Designing a minibinder against an Hpt domain-containing protein from a Myxococcales bacterium

Target sequence: MGDLAPVPTNAIAPAVVLDELLEQVMGDREQLALLVELFLEDLPRRVSELERAIRSGDPEQVRRAAHPMKGACAQLGAEPARQAMCAIEQAGKQRDVAQAEELADTGYAELKRLADTLREALTAGDQP

Starting binder, 71 residues: MEKISEKEALALQREIFRVLIAERRRLNREVRRKYRGDPRAIAEGVREVRKKIFEKLRPALEYINYLYGDD

Structure prediction before any mutation:
Amino acid sequence: MGDLAPVPTNAIAPAVVLDELLEQVMGDREQLALLVELFLEDLPRRVSELERAIRSGDPEQVRRAAHPMKGACAQLGAEPARQAMCAIEQAGKQRDVAQAEELADTGYAELKRLADTLREALTAGDQP
Amino acid sequence: MEKISEKEALALQREIFRVLIAERRRLNREVRRKYRGDPRAIAEGVREVRKKIFEKLRPALEYINYLYGDD
Repeated sequence: MGDLAPVPTNAIAPAVVLDELLEQVMGDREQLALLVELFLEDLPRRVSELERAIRSGDPEQVRRAAHPMKGACAQLGAEPARQAMCAIEQAGKQRDVAQAEELADTGYAELKRLADTLREALTAGDQP
Repeated sequence: MEKISEKEALALQREIFRVLIAERRRLNREVRRKYRGDPRAIAEGVREVRKKIFEKLRPALEYINYLYGDD
């Protein structure tokens, strides 16, 4: 295990703090895994729905697509992704689809970063 | 409507997961018994059980969020 090439992730908030998520489920690793698996299972569809909503130009569709994604990120304590979805949802509430489109790339990048972290956590938990 | 506290929401969430994890384990045991000796059928059955569990878990979590005050 190398170690040290660490990184200055201290300048970037982590996509999710796994120790806090495990504490939220009282140390129940099976509950944690199921919550993470559900999020990852739904993520491609929810991203596709948000992409379509933004392309539609309909701010209500944008709000409706961003809202459940914000809730799912909140359940994980995934604060950067939650904030990104919250900003897109607020743009939809303000009927500003152009703003939602400007925010979308950052939102998708945060969702990808979150998903990558969660997949790594599931793989590490499977290792003996 | 009477909202529930964060502590109550987390407790309900834990109970829902406990019930559904037990159900997934039971259903997976049935799949393995039914298709013993056929790994492909077992893998498909386990995947279908997972989908069934997710279809129950998703709305239950959404309802807890509604009771806690998620709009």

The site is mostly helical. On the target, Met26, Leu34, Leu35 and Leu38 offer hydrophobic surface among the acidic Asp28, Glu30, Glu37, Glu41 and Asp42, with Gln24, Gln31 and a stretch from His67 to Gln75 nearby. The binder meets it with two helices. All structures and outcomes here are computed, not measured. Each variant carries substitutions in the binder and is compared with the incumbent, the best design so far.

Q: Up, down, or flat: predicted binding after Arg14→Lys?

A: Down. Arg14, in the first helix, rests against target Met26, whereas lysine only grazes Met26 and Gln24. The charge is unchanged, so the looser fit may be the cost. The starting design remains the incumbent.

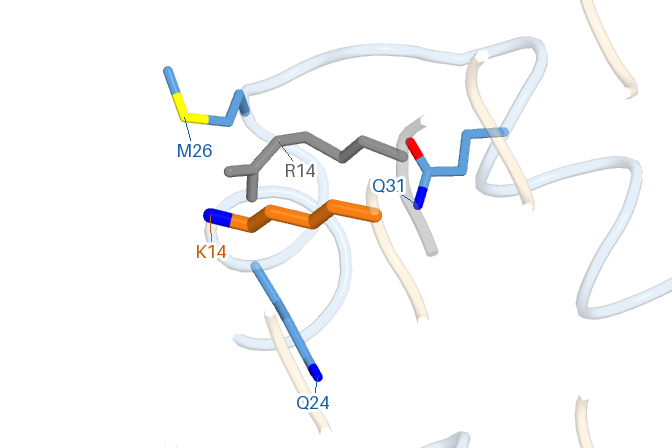
Arg14→Lys near target Gln24, Met26 and Gln31, with the old side chain gray, the new one orange and the target's residues blue. Only one of the repeated predictions is pictured each time, with dashes for its possible hydrogen bonds; the text goes by what most predictions agree on, which may be fewer bonds.

Q: If Ser5→Asp were made, would you expect a stronger or weaker binder?

A: Neither; it is predicted to be comparable. Neither side chain at this loop position keeps in contact with the target, so the added charge probably has little to act on. Ser5 stays.

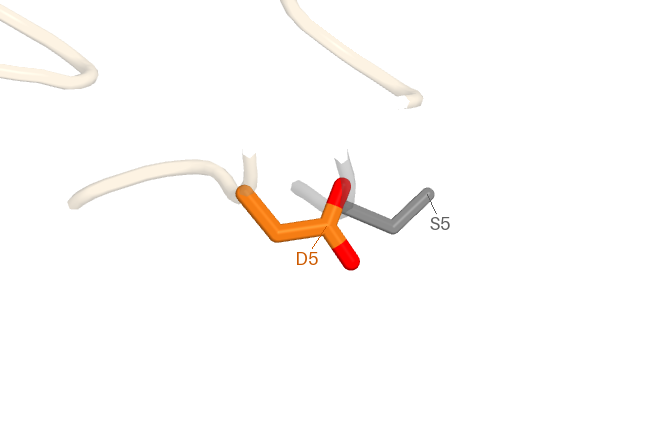
Ser5→Asp, with no target residue close enough to draw.

Q: Which direction does predicted affinity move with Phe17→Tyr?

A: Sharply downward. Phe17, in the first helix, nestles against target Gln31, Leu34 and Leu35. With tyrosine, the binder cannot be placed reliably. The added hydroxyl probably lacks room or a hydrogen-bonding partner beside those leucines, and Phe17 is retained.

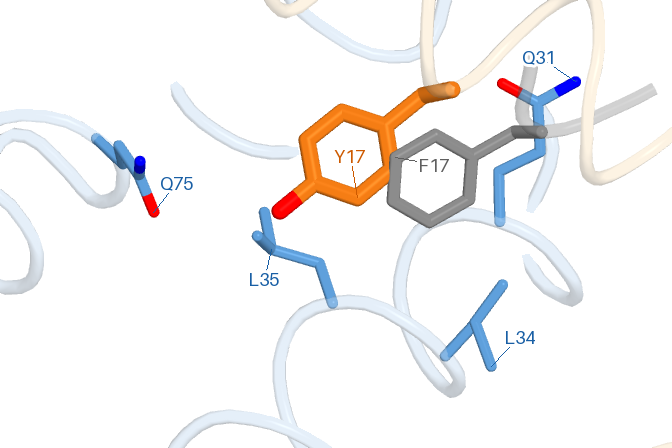
Phe17→Tyr near target Gln31, Leu34, Leu35 and Gln75.

Q: What consequence does Phe54→Ser + Leu61→Val + Asp70→His have for modelled binding?

A: It becomes much weaker, with no dependable bound arrangement. In the incumbent's second helix, Phe54 covers target Leu34, Glu37, Leu38 and Glu41, and Leu61 meets Gln75; the loop residue Asp70 just brushes target His67. Losing the broad ring is a plausible cause, though untested alone. The variant is dropped.

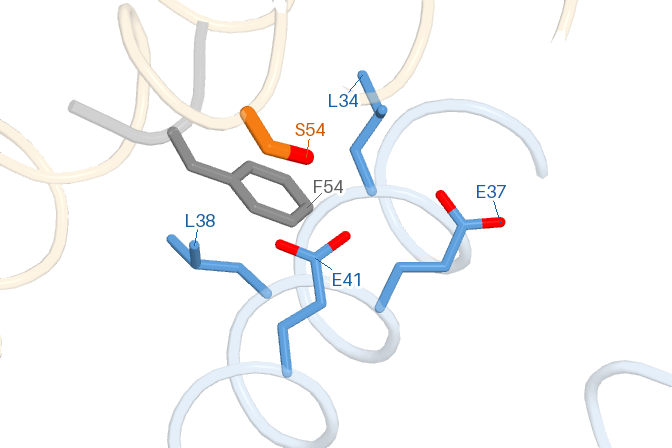
Phe54→Ser near target Leu34, Glu37, Leu38 and Glu41.

Q: Up, down, or flat: computed binding after Arg58→Asn?

A: Far down. Arg58, in the second helix, forms a salt bridge with target Asp42, despite the like charge of target Arg45 nearby. Short, neutral asparagine cannot replace that bridge, which may be why no convincing complex emerges. Arg58 stays.

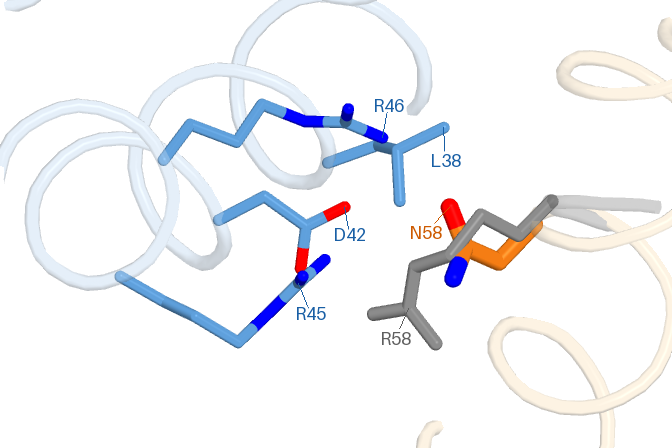
Arg58→Asn near target Leu38, Asp42, Arg45 and Arg46.

Q: With Arg24→Tyr, would you expect a stronger or weaker binder?

A: Stronger, by prediction. This first-helix position trades a salt bridge with target Glu30 for a ring lying against Glu30 and Leu34. The binder shifts: its Leu10 and Gln13 reach target Gln75 as its Leu61 lets go, and its Arg25 pairs with target Asp28. The gain may owe as much to this reseating as to the ring. This variant becomes the incumbent.

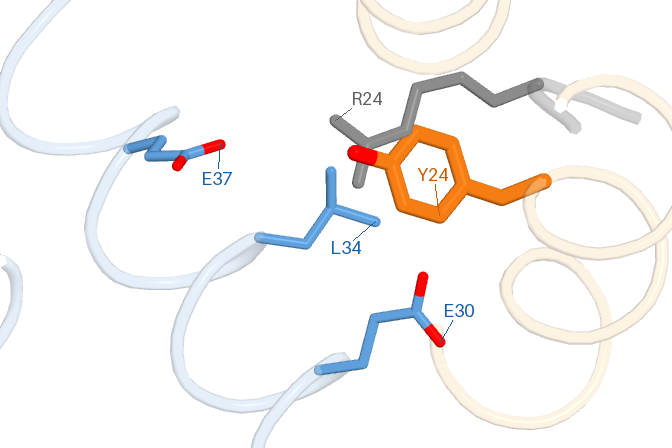
Arg24→Tyr near target Glu30, Leu34 and Glu37.

Q: Which way does expected affinity move with Gln13→Asn + Leu57→Glu + Tyr68→Leu?

A: Steeply downward, and the binder's placement becomes uncertain. In the incumbent, Gln13 touches target Gln75, Leu57 touches Leu38, and the loop residue Tyr68 touches Lys70. Glutamate seems ill suited to a leucine patch edged with acids, but the other substitutions may contribute. None is kept.

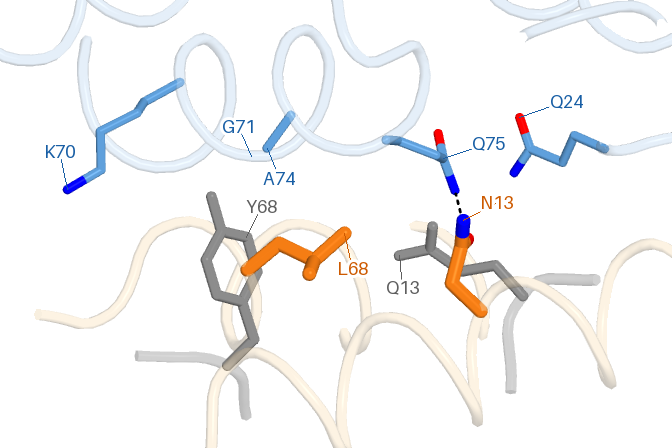
Tyr68→Leu and Gln13→Asn near target Gln24, Lys70, Gly71, Ala74 and Gln75.

Q: What does Glu6→Gln do to predicted binding?

A: Binding becomes stronger. Glu6, early in the first helix, only skims target Ala74 and Arg82. Glutamine hydrogen-bonds to the Ala74 backbone, plausibly because its amide can donate a hydrogen where a carboxylate cannot. Binder Tyr68 also settles against Ala74, and binder Leu61 gains a backbone hydrogen bond with target Gln75, although binder Gln13 loses its contact there. Gln6 joins Tyr24 in the incumbent.

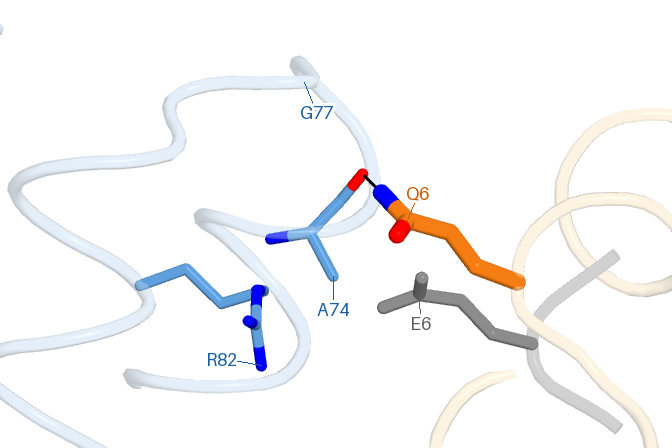
Glu6→Gln near target Ala74, Gly77 and Arg82.

Q: Up, down, or flat: modelled binding after Arg14→His + Ile53→Thr + Glu62→Lys?

A: Down. Histidine reaches target Met26 only faintly. In the second helix, Thr53 gives up a marginal contact with target Leu34, and Lys62 loses the salt bridge to target Arg46. Other contacts come and go, so the blame cannot be assigned. The incumbent stands.

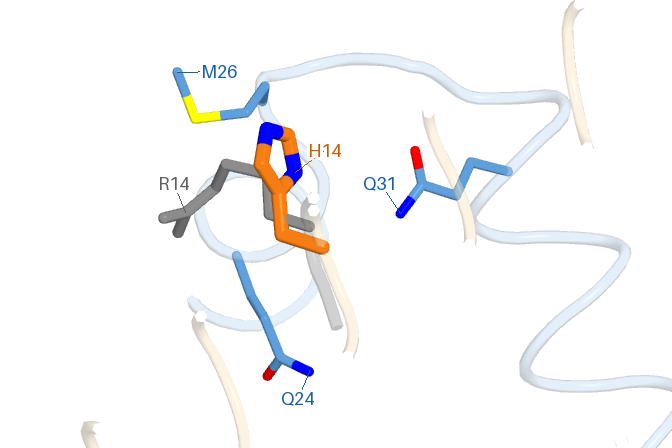
Arg14→His near target Gln24, Met26 and Gln31.

Q: If Arg14→Asn were made, would you expect a stronger or weaker binder?

A: Neither; the prediction is about the same. Asparagine leaves target Met26 but hydrogen-bonds to Gln31 and the backbone of Gln24. Those bonds seem to compensate, suggesting that position 14 can work without a positive charge. Arg14 remains.

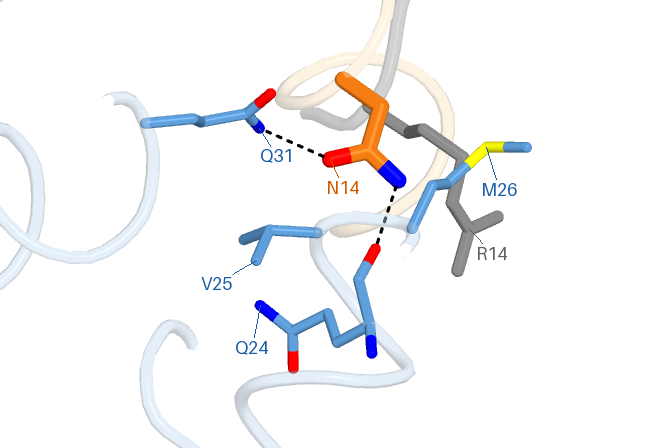
Arg14→Asn near target Gln24, Val25, Met26 and Gln31.

Q: Which direction does computed affinity move with Ile21→Asn?

A: Far downward. Ile21, in the first helix, lies against target Glu30 and Gln31. Asparagine keeps Gln31 and hydrogen-bonds to Asp28, but binder Tyr24 loses target Leu34, and binder Arg25 loses its bridge to Glu30. The new bond apparently cannot replace isoleucine's nonpolar bulk, which may also steady its neighbours. Ile21 stays.

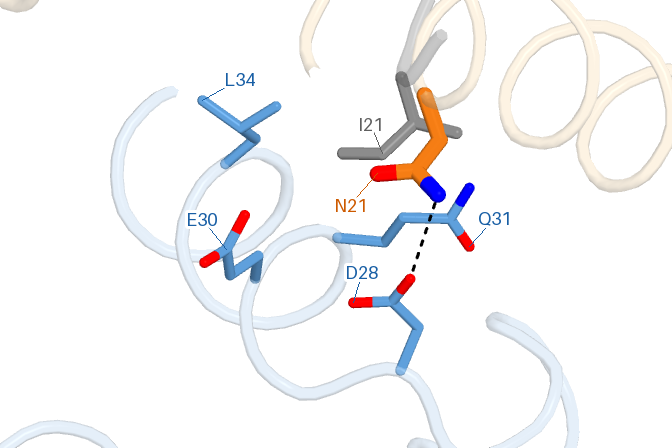
Ile21→Asn near target Asp28, Glu30, Gln31 and Leu34.

Q: What consequence does Arg25→Leu + Arg58→Ala + Asp71→Glu have for predicted binding?

A: It becomes far weaker, without a credible docked structure. In the incumbent, Arg25 bridges to target Asp28 and Glu30, and Arg58 to Glu41 and Asp42, while the terminal Asp71 has no lasting partner. Stripping positive charge from both helices probably explains the fall. The variant is discarded.

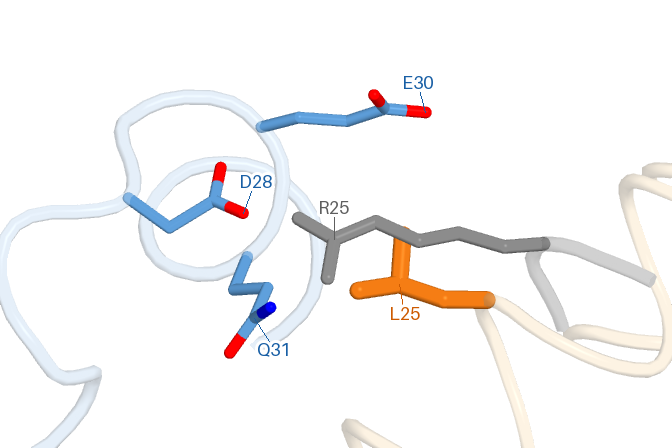
Arg25→Leu near target Asp28, Glu30 and Gln31.

Q: Up, down, or flat: expected binding after Tyr24→Phe + Arg50→Leu + Phe54→Met?

A: Far down. Phe24 and Met54 both lose their predecessors' contact with target Leu34. Leu50, in the second helix, picks up Leu34 but forfeits the salt bridge to target Glu37. The new hydrophobic contact seems a poor exchange, though these effects cannot be separated. Nothing is carried forward.

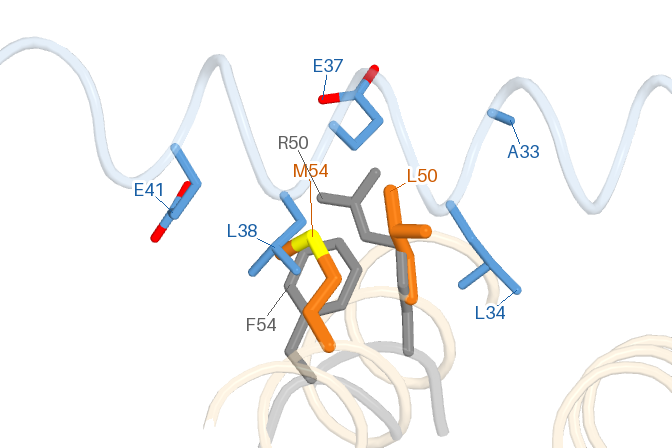
Phe54→Met and Arg50→Leu near target Ala33, Leu34, Glu37, Leu38 and Glu41.

Q: With Leu10→Glu + Arg25→His + Arg58→Tyr, would you expect a stronger or weaker binder?

A: Much weaker in the model, which finds no reliable fit. Leu10, in the first helix, sits against target Gln24 and Gln75. The variant puts an acid there and removes arginines that pair with the target's acids, so poorer charge matching is a likely contributor. The incumbent holds.

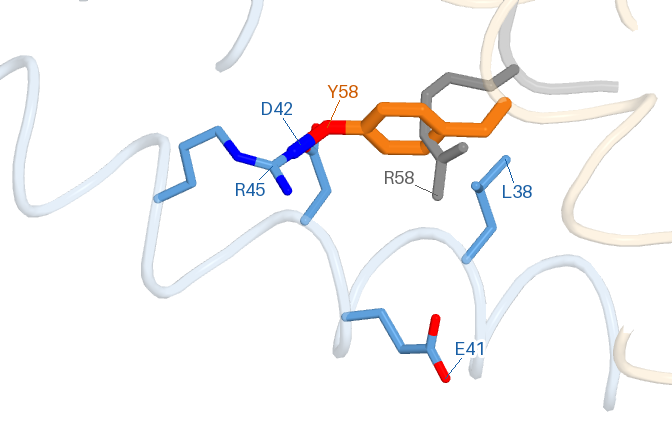
Arg58→Tyr near target Leu38, Glu41, Asp42 and Arg45.

Q: Which way does predicted affinity move with Leu61→Ile?

A: Downward. Leu61 lies against target Gln75 and shares a backbone hydrogen bond with it. Isoleucine loses both and meets target Leu38 instead. Branching nearer the backbone may spoil the fit, and gains further along the binder do not make up for it. Leu61 stays.

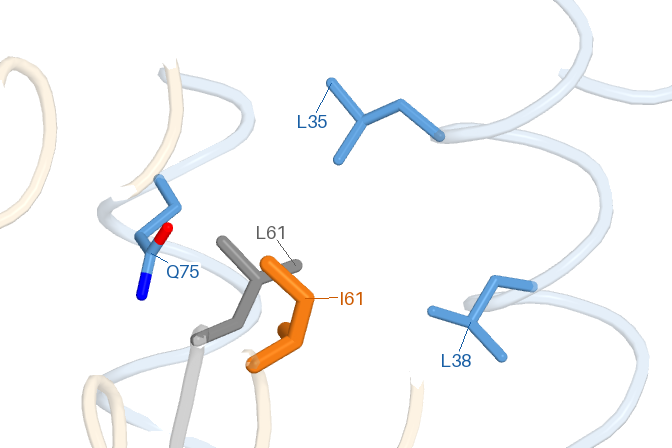
Leu61→Ile near target Leu35, Leu38 and Gln75.

Q: What does Leu10→Arg do to computed binding?

A: Binding is essentially unchanged. Arginine preserves leucine's contacts with target Gln24 and Gln75 and adds hydrogen bonding to Gln24. The cost of taking a charged group out of water may cancel that benefit. Leu10 is retained.

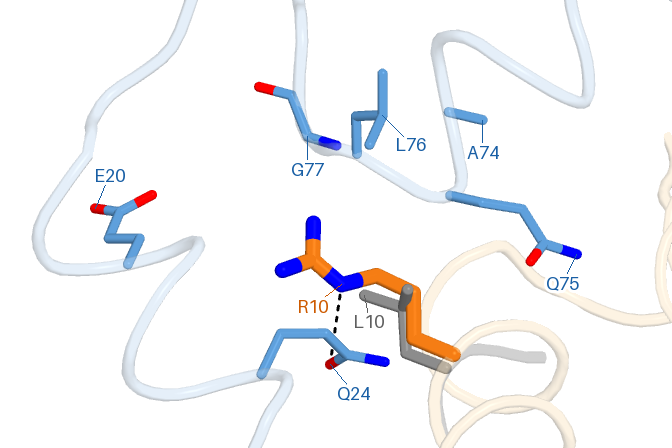
Leu10→Arg near target Glu20, Gln24, Ala74, Gln75, Leu76 and Gly77.

Q: Up, down, or flat: predicted binding after Leu12→Lys + Arg14→Lys + Tyr24→Arg?

A: Up. Position 12, in the first helix, stays clear of the target, and Lys14 holds target Met26 as arginine did. Arg24 gives up target Leu34 but bridges to Asp28, a different partner from its original Glu30. Binder Arg18 gains target Met26 and binder Phe17 gains Val25, while binder Arg25 loses Glu30. Lys14 alone hurt the starting design, and Tyr24 once beat arginine, so context appears to matter, and no single substitution can be credited. This variant becomes the incumbent.

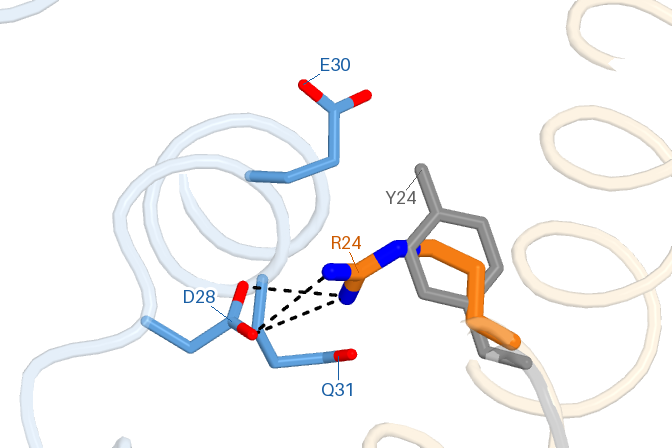
Tyr24→Arg near target Asp28, Glu30 and Gln31, with the old binder laid onto the new pose.

Q: If Lys14→Glu + Leu57→Ala + Asn65→Leu were made, would you expect a stronger or weaker binder?

A: Far weaker, as modelled. Glu14 scarcely reaches target Met26, and Ala57 loses target Leu34 and most of its hold on Leu38. In the second helix, Leu65 spreads over target Gly71, Ala72 and Gln75 but lacks asparagine's hydrogen bond to the Pro68 backbone. The binder shifts, and its Gln13 leaves Gln75. Any of these losses could matter, and the variant is dropped.

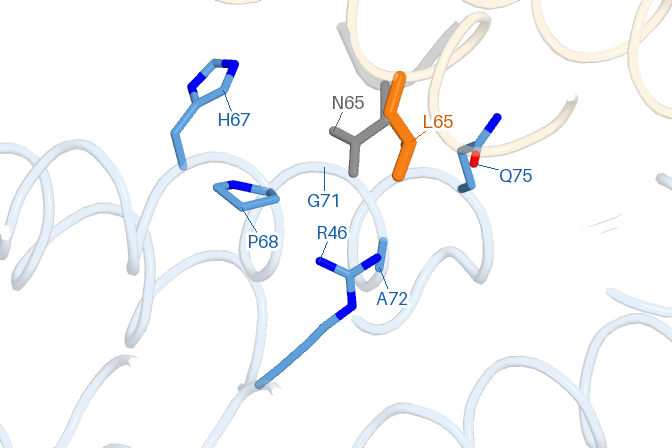
Asn65→Leu near target Arg46, His67, Pro68, Gly71, Ala72 and Gln75.

Q: Which direction does expected affinity move with Ile16→Val + Pro39→Arg + Ala60→Gly?

A: Nowhere; it stays about where it was. None of these helical positions engages the target steadily before or after, which probably explains the indifference. The incumbent is unchanged.

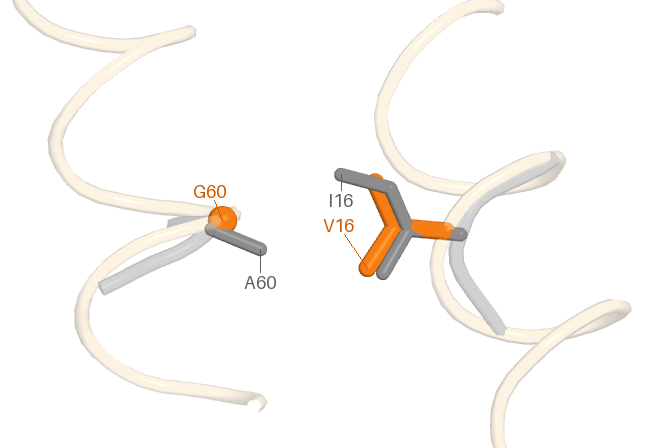
Ile16→Val and Ala60→Gly, with no target residue close enough to draw.

The best design overall is the start with Glu6→Gln + Leu12→Lys + Arg14→Lys, position 24 having returned to arginine. It is predicted to bind far better than the start, and its modelled interface is confident.

Final binder: MEKISQKEALAKQKEIFRVLIAERRRLNREVRRKYRGDPRAIAEGVREVRKKIFEKLRPALEYINYLYGDD

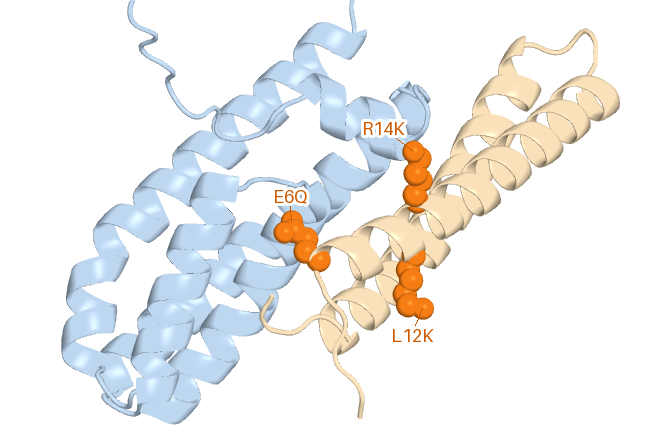
The final complex, with the target pale blue, the binder pale orange and side chains that differ from the start as orange spheres.

Q: What does this target want from a binder?

A: The predictions favor a hydrophobic centre bordered by positive charge. Binder Phe17, Phe54 and Leu57 cover the target's Leu34, Leu35 and Leu38 patch, with Ile21 against target Gln31. Binder Arg24 and Arg25 pair with target Asp28, Arg50 with Glu30 and Glu37, and Arg58 with Glu41 and Asp42. Around target Pro68 to Gln75, the favored design uses Leu61 and Tyr68 for close contact, and the amides Gln6, Gln13 and Asn65 for hydrogen bonds to the target's backbone. Binder positions 10, 14 and 24 accept more than one chemistry, with 14 and 24 apparently depending on context.

The clearest things to avoid are a hydroxyl on Phe17, asparagine at 21 or 58, and isoleucine at 61. Combined variants also caution against shrinking Phe54 or Leu57, putting an acid at 57, or removing Arg25 or Arg50.